Interviewer: What is the target, and where does the binder sit?

Designer: It is a ubiquinol-cytochrome C reductase hinge domain-containing protein from Obtectomera, possibly just one domain of it. The binder, a nanobody, is modelled against helices and neighboring loops that mix hydrophobic and charged side chains.

Interviewer: The target sequence is MSADMYSSSATDQLTKERGICMEKNCDVRRVFMTLKECQNRIKSKTYTAETCHQETVDLIEAIDHCVGDKAFIKFA

The starting nanobody is EVQVVESGGGLVQPGGSLRLSCAASGFSVSFSSLAVAWYRQAPGNQHERVAIIADESFTRYRDSVKGRFTISRDNAKNTGYLQMNSLKSEDTAVYYCATYLFRKRDEARLFSYWGQGTQVTVSS

Here is the predicted structure of the unmutated complex.
Amino acid sequence: MSADMYSSSATDQLTKERGICMEKNCDVRRVFMTLKECQNRIKSKTYTAETCHQETVDLIEAIDHCVGDKAFIKFA
Amino acid sequence: EVQVVESGGGLVQPGGSLRLSCAASGFSVSFSSLAVAWYRQAPGNQHERVAIIADESFTRYRDSVKGRFTISRDNAKNTGYLQMNSLKSEDTAVYYCATYLFRKRDEARLFSYWGQGTQVTVSS
Repeated sequence: MSADMYSSSATDQLTKERGICMEKNCDVRRVFMTLKECQNRIKSKTYTAETCHQETVDLIEAIDHCVGDKAFIKFA
Repeated sequence: EVQVVESGGGLVQPGGSLRLSCAASGFSVSFSSLAVAWYRQAPGNQHERVAIIADESFTRYRDSVKGRFTISRDNAKNTGYLQMNSLKSEDTAVYYCATYLFRKRDEARLFSYWGQGTQVTVSS
């Protein structure tokens, strides 16, 4: 599980920390599995109005929280 | 190639307003499929997410900007926006637009694409 990043040099440390969080942080992995479950549920249905937008935002928030917990942003 | 470009930053007095734009291009999917977020970073501080929009009606904001900032999007123009009102000196930062693409339901991969940032300075 990984995240790709297209960004300026000011985000090199951020890209590294997001990758570590995606691979190692238990809360991030738990939220990721919830997103996977949502995606599998939608894939198995012929028709649904259900989306995985909340699960996607929840994952982004979990990654952001994990990176913030590392207490390291040194960019201008 | 995928590109994300911010614009609209500048110098403004406290209480003033700015509107940031986030132009996205080069994606092989509709812009409406992307989640768009604004982050900011002041020197010596952590990146913090200011707002995120998943579709026109699903938004979340950092508590410190609720009621002052509005995230929006114009899918026909492939552009996200951050309307910043009632600006304060603590809003001074480089603002970054990030777009998030989730490839295919059978591949649970989250891709993020970031712009170069635009400076917002609120002088007191």

How should we read the comparisons?

Designer: Structures and binding outcomes alike are computed, with nothing measured. Each step alters the baseline, the best design so far. Numbering is sequential along each chain, not by an antibody scheme.

Interviewer: What about p.Asp55Ser in the nanobody's CDR2 loop with p.Phe102Ser in CDR3?

Designer: Asp55 hydrogen-bonds to target His53, and Phe102 rests against target Leu35 and Gln39. Predicted binding is about the same, so the baseline stays. Ser55 touches His53 without the bond, and Ser102 only grazes its patch, suggesting neither original side chain is essential.

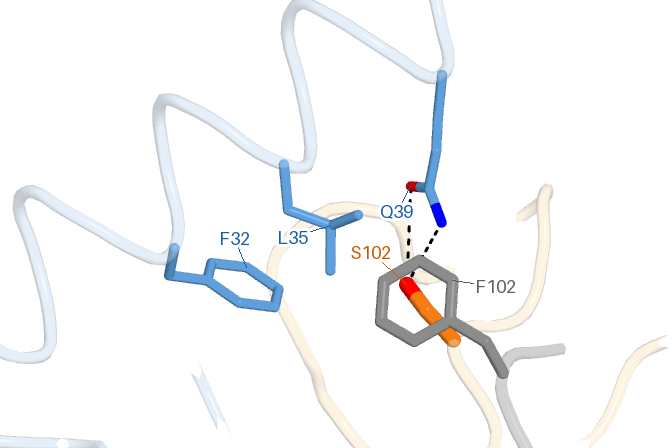
The p.Phe102Ser swap, old side chain gray and new orange, with target Phe32, Leu35 and Gln39 in blue. These views use one predicted model apiece and draw its polar contacts as dashes; only those that persist from model to model count as bonds in the text.

Interviewer: And p.Tyr100Ser, in CDR3?

Designer: Tyr100 hydrogen-bonds to target Arg18 and lies against target Ile60. The variant is a poorer predicted binder and is dropped. Its placement is uncertain, but serine is probably too short to reach both partners.

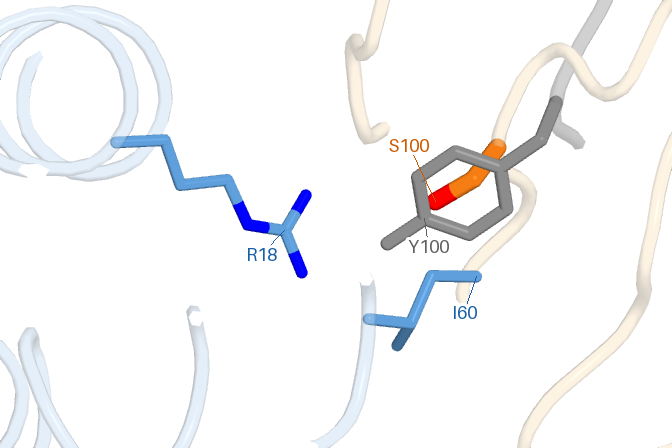
The p.Tyr100Ser swap with target Arg18 and Ile60.

Interviewer: What does p.Phe111Tyr do?

Designer: Phe111, in CDR3, contacts target Asp4. Predicted binding is essentially unchanged, and the swap is not kept. Tyrosine only skims Asp4, and framework Gln46 loses its contact with target Gly68. The added hydroxyl seems to offer nothing.

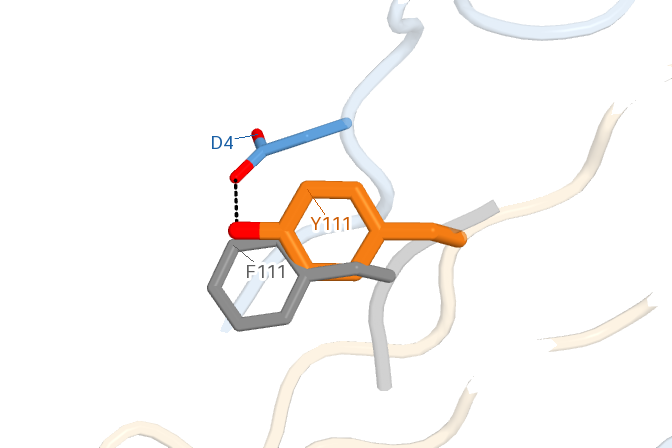
The p.Phe111Tyr swap beside target Asp4.

Interviewer: How about p.Arg60Tyr with p.Arg105Gly?

Designer: Arg60, in CDR2, lies against target Val57 and forms salt bridges with target Asp58 and Glu61. Arg105, in CDR3, has no steady partner. The pair is disfavored by the calculation and set aside. No reliable arrangement emerges. Losing the charge beside two acids is a plausible cause, though this step does not separate the swaps.

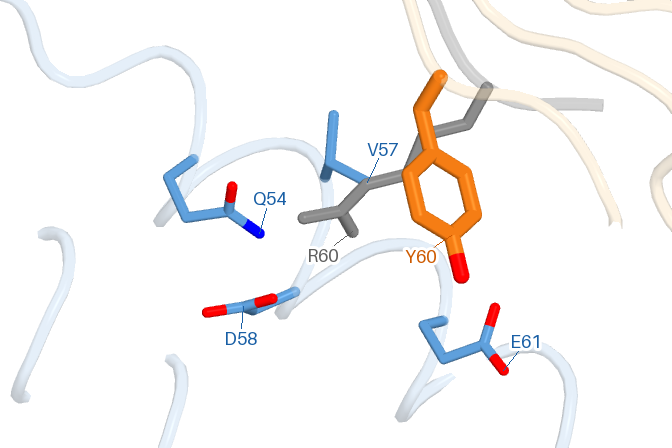
The p.Arg60Tyr swap with target Val57, Asp58 and Glu61.

Interviewer: What happens with p.Phe102Gln and p.Phe111Leu?

Designer: Phe102 meets target Leu35 and Gln39, and Phe111 meets target Asp4. Predicted binding is stronger, and this becomes the baseline. Gln102 makes only faint contacts, while Leu111 sits against target Ala3. Binder Leu110 gains a backbone hydrogen bond with target Met5, and binder Glu107 gains one with Gln39. Removing the rings may let CDR3 settle more closely, but neither swap alone earns the credit.

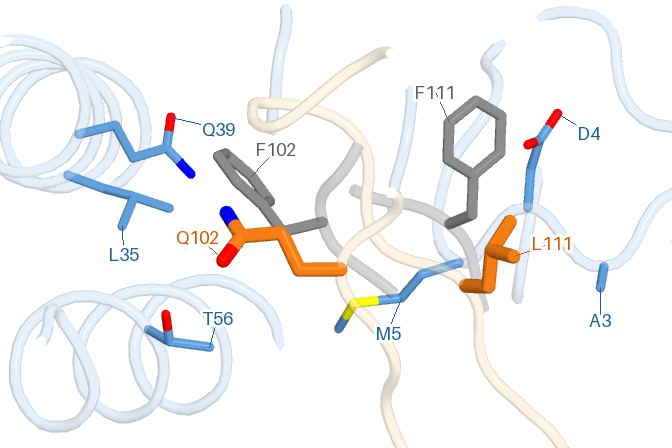
The p.Phe102Gln and p.Phe111Leu swaps with target Ala3, Asp4, Met5, Leu35 and Gln39.

Interviewer: And p.Glu107Thr?

Designer: Glu107, in CDR3, leans on target Gln39 and makes that backbone bond. The prediction hardly moves, so glutamate stays. Threonine just brushes Gln39, which suggests the contact is dispensable.

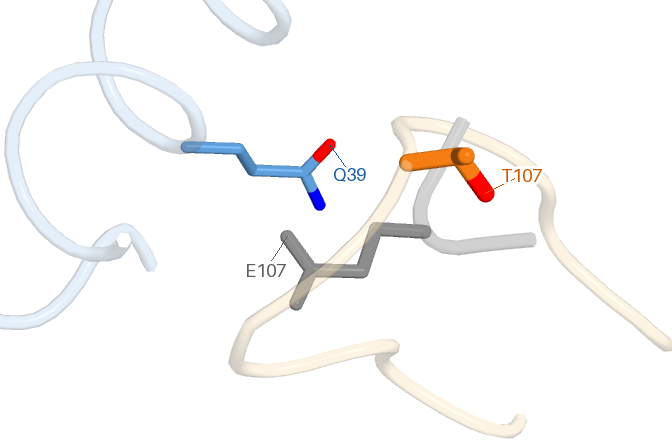
The p.Glu107Thr swap beside target Gln39.

Interviewer: What of p.Arg60Phe with p.Tyr100Asp?

Designer: Arg60 pairs with target Asp58 and Glu61, while Tyr100 now touches target Met5 as well as Arg18 and Ile60. This design is predicted to bind far worse and is discarded. Its geometry is unresolved, but phenylalanine cannot form salt bridges, and aspartate probably suits the hydrophobic neighbors poorly.

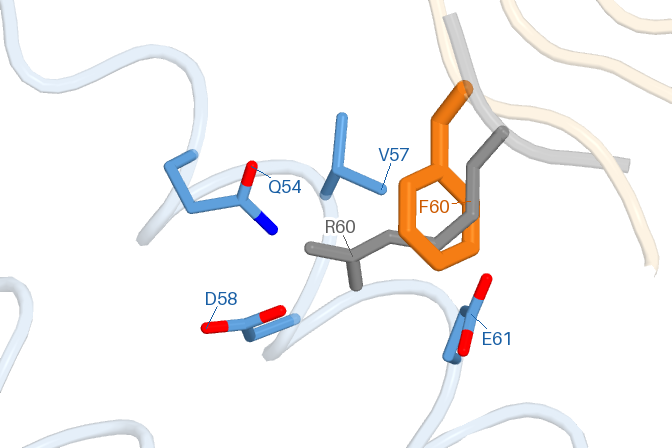
The p.Arg60Phe swap with target Val57, Asp58 and Glu61.

Interviewer: And p.Arg60Leu alone?

Designer: It replaces the same arginine, lying across target Val57 and bridging the two acids. The swap is predicted to diminish binding, so Arg60 remains. Leucine scarcely reaches Val57 and Glu61, and binder Arg109 loses a salt bridge with target Asp4. Position 60 appears to need arginine's length and charge.

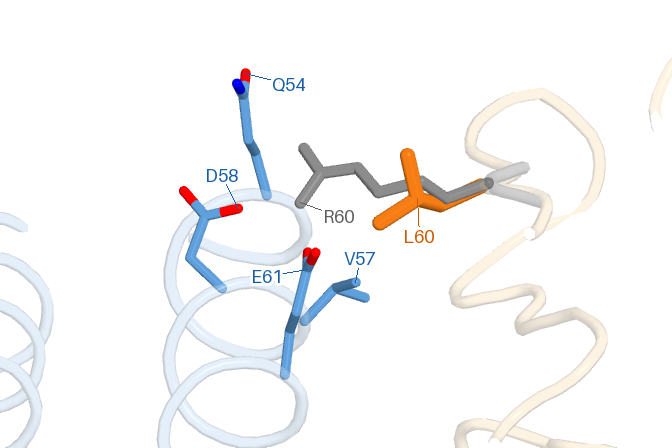
The p.Arg60Leu swap with target Val57, Asp58 and Glu61.

Interviewer: How do p.Tyr100Gln and p.Leu111Ala fare?

Designer: Tyr100 spans target Met5, Arg18 and Ile60, and Leu111 touches target Ala3. Predicted binding is much weaker, and neither is retained. The new contacts cannot be assigned reliably. Both swaps remove hydrophobic surface, which may loosen CDR3.

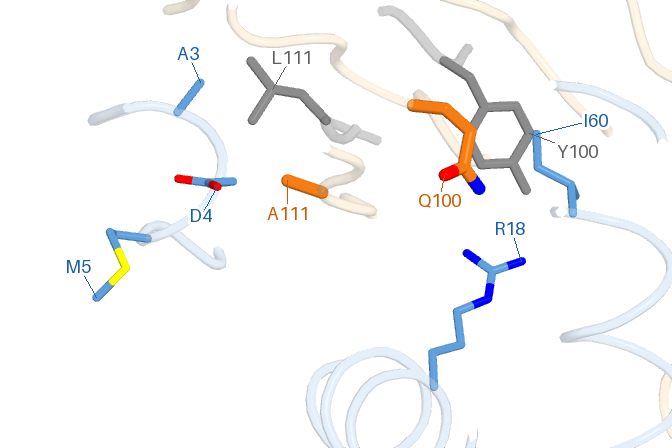
The p.Tyr100Gln and p.Leu111Ala swaps with target Ala3, Met5, Arg18 and Ile60.

Interviewer: What about p.Ala54Asn with p.Arg60Ser?

Designer: Ala54, in CDR2, sits against target His53, while Arg60 holds the acidic pair. The combination is strongly disfavored by the calculation and dropped. The model cannot place it with confidence. Serine would forfeit the salt bridges, and asparagine might crowd His53, but their shares are unknown.

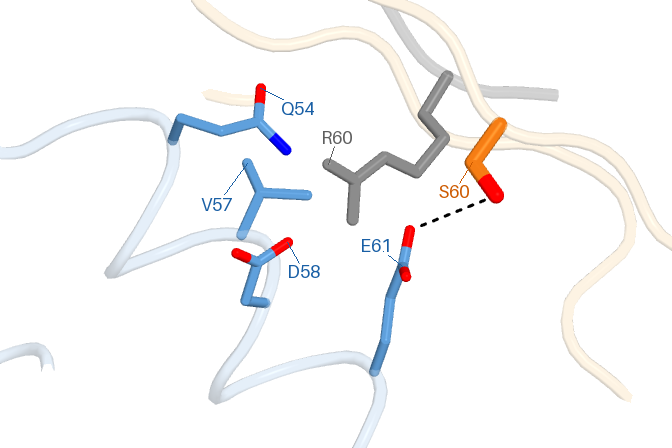
The p.Arg60Ser swap with target Val57, Asp58 and Glu61.

Interviewer: And p.Leu110Ile with p.Ser112Tyr, both in CDR3?

Designer: Leu110 touches target Met5 and Thr56, bonding backbone to backbone with Met5. Ser112 bonds likewise with target Ala3 and also touches Met5. The variant is predicted to bind worse, so the baseline holds. Its structure is uncertain, though branching near the backbone or a bulky ring could disturb that pairing.

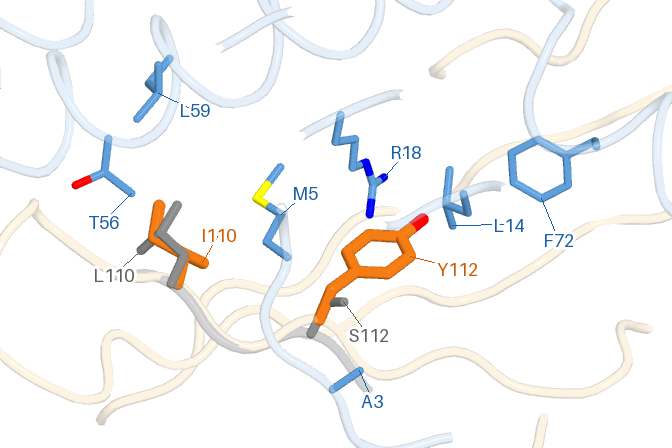
The p.Leu110Ile and p.Ser112Tyr swaps with target Ala3, Met5, Arg18 and Thr56.

Interviewer: What does p.Ser112Met do by itself?

Designer: Ser112 has those same contacts with target Ala3 and Met5. Predicted binding is weaker, and serine stays. Methionine reaches target Arg18, whose hydrogen bond with binder Tyr100 disappears, and binder Leu111 leaves Ala3. Despite gains elsewhere, the longer side chain seems to displace useful interactions.

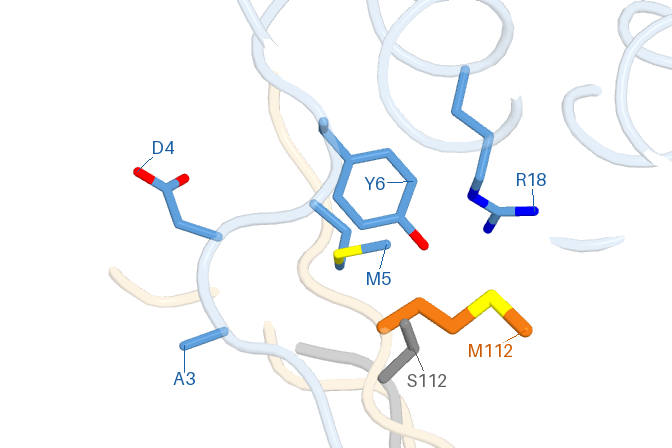
The p.Ser112Met swap with target Ala3, Met5 and Arg18.

Interviewer: And p.Tyr100Arg?

Designer: Tyr100 rests on target Met5 and Ile60 and bonds to target Arg18. The result is a far poorer predicted binder and is not kept. There is no dependable picture of its contacts, but a positive charge may repel Arg18. Every replacement tried here lacks the ring and its outlying hydroxyl.

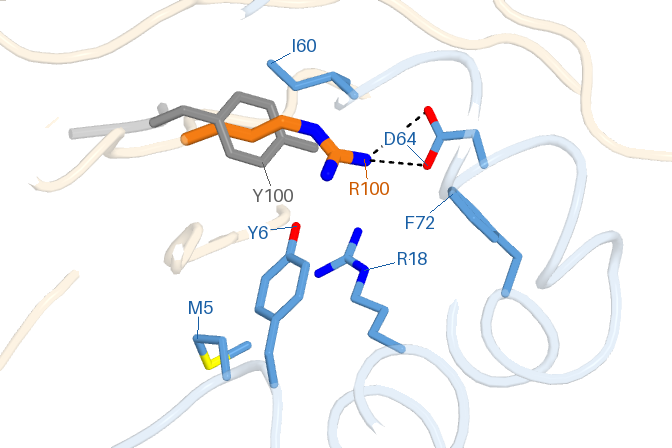
The p.Tyr100Arg swap with target Met5, Arg18, Ile60 and Asp64.

Interviewer: How about p.Phe58Leu?

Designer: Binder Phe58, in CDR2, lies against target Gln54 and Val57. The swap is predicted to boost binding and joins the baseline. Leucine keeps both contacts and adds target His53, although binder Asp55 and Glu107 lose hydrogen bonds. A smaller aliphatic side chain probably fits this helix surface more snugly.

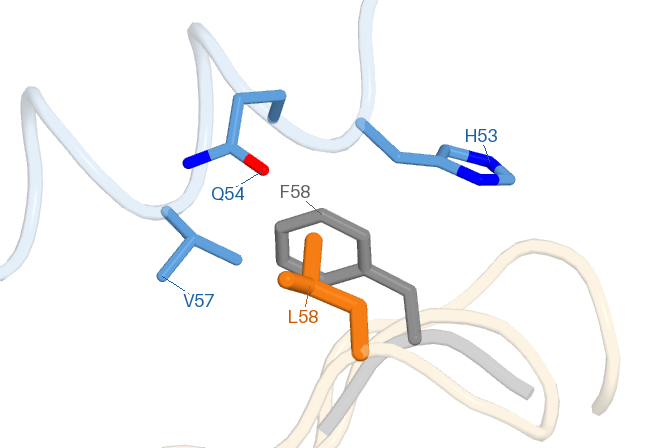
The p.Phe58Leu swap with target His53, Gln54 and Val57.

Interviewer: What comes of p.Arg105Gly with p.Leu111Lys?

Designer: Arg105 has no lasting contact, and Leu111 touches target Ala3. Predicted binding stays level, so neither is adopted. Gly105 also lacks a partner, and lysine still meets Ala3, suggesting position 111 is tolerant.

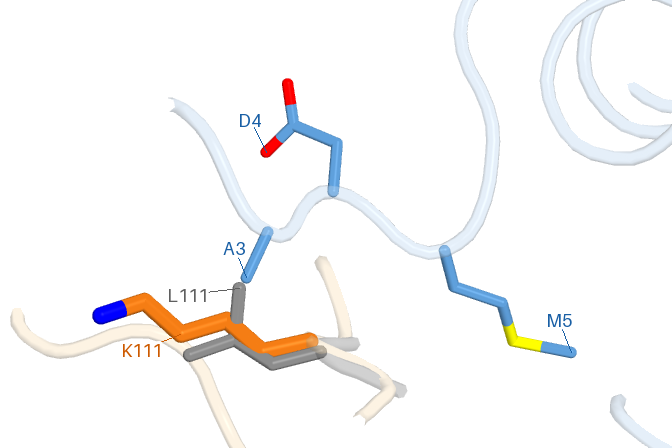
The p.Leu111Lys swap with target Ala3, Asp4 and Met5.

Interviewer: And p.Gln102Leu with p.Arg105Gly?

Designer: In this baseline Gln102 hydrogen-bonds to target Gln39, and Arg105 remains unengaged. The pair is favored by the calculation and carried forward. Leu102 nestles against target Leu35 and Gln39, the Gly105 backbone bonds to Gln39, and binder Leu110 gains contacts with target Tyr6 and Leu59. Leucine may supply hydrophobic fit while glycine lets the loop bend. Glycine brought no gain alongside Lys111, but Leu102 is not tested alone.

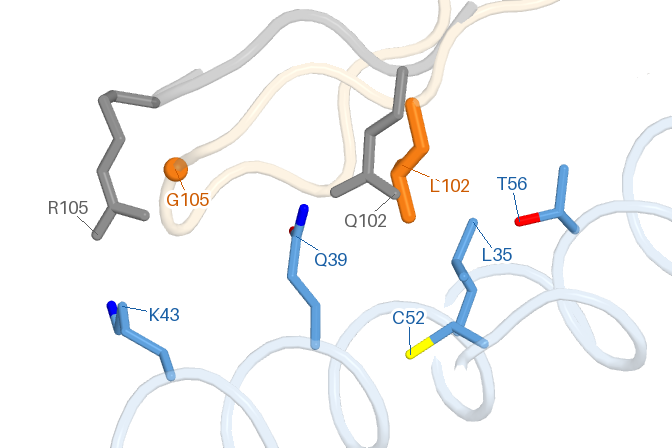
The p.Gln102Leu and p.Arg105Gly swaps with target Leu35, Gln39 and Lys43.

Interviewer: What about p.Leu58His with p.Gly105Ser?

Designer: Leu58 covers target His53, Gln54 and Val57, and Gly105 bonds to target Gln39. Predicted binding is far weaker, and the baseline stands. Histidine misses Val57, serine has no steady contact, and binder Leu102 and Ala108 both leave target Leu35. Poorer hydrophobic fit and a less flexible loop could each contribute.

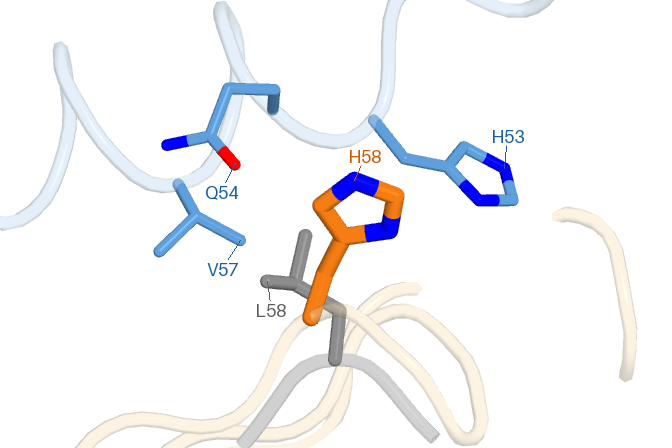
The p.Leu58His swap with target His53, Gln54 and Val57.

Interviewer: And p.Arg103Leu with p.Ala108Val, in CDR3?

Designer: Both backbones bond to target Gln39. Ala108 also bonds to target Tyr6 and touches target Phe32, Leu35 and Lys36. Predicted binding is comparable, so neither is kept. Most of these contacts persist, perhaps because backbone bonds need no particular side chain. Positions 105 and 108 lose their Gln39 bonds and Leu110 loses some contacts, so the contacts do not fully explain the tie.

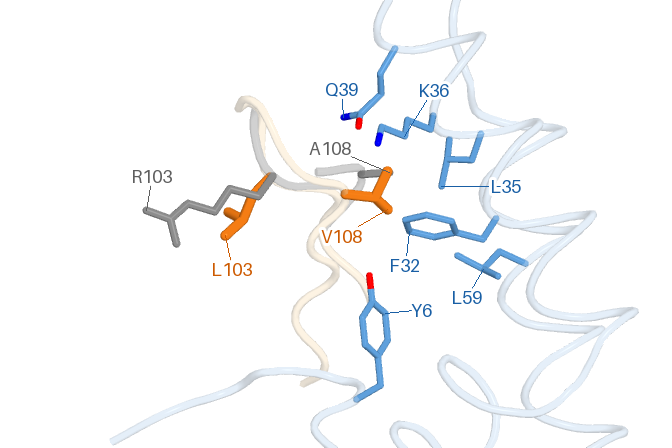
The p.Arg103Leu and p.Ala108Val swaps with target Tyr6, Phe32, Leu35, Lys36 and Gln39.

Interviewer: Which design is best overall?

Designer: The one carrying p.Phe58Leu, p.Phe102Leu, p.Arg105Gly and p.Phe111Leu. It is predicted to bind far better than the start, with moderate confidence in the modelled interface. Its sequence is EVQVVESGGGLVQPGGSLRLSCAASGFSVSFSSLAVAWYRQAPGNQHERVAIIADESLTRYRDSVKGRFTISRDNAKNTGYLQMNSLKSEDTAVYYCATYLLRKGDEARLLSYWGQGTQVTVSS

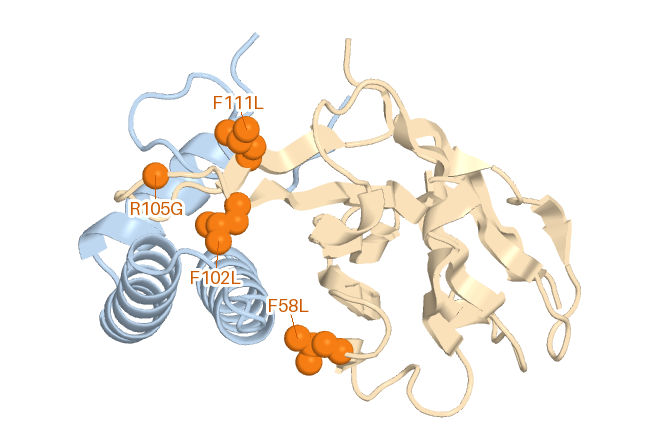
The whole final complex, target pale blue and binder pale orange, with side chains that differ from the start as orange spheres.

Interviewer: So what does this target want from a binder?

Designer: The predictions favor two anchors: Arg60 against target Asp58 and Glu61, and Tyr100 linking target Arg18 with Met5 and Ile60. Framework Tyr39 and Arg49 also meet the acidic helix, though no step tests them.

Around these, they favor leucine at binder position 58, over target His53, Gln54 and Val57, and Leu102 together with Gly105 near target Leu35 and Gln39. They also favor keeping Leu110 and a small Ser112, whose backbones pair with the target's N-terminal stretch. Binder positions 55, 103, 107 and 111 look more forgiving, and 108 appears to accept valine.

They disfavor removing the charge at 60, replacing the tyrosine at 100, adding bulk at 112, and combining histidine at 58 with serine at 105.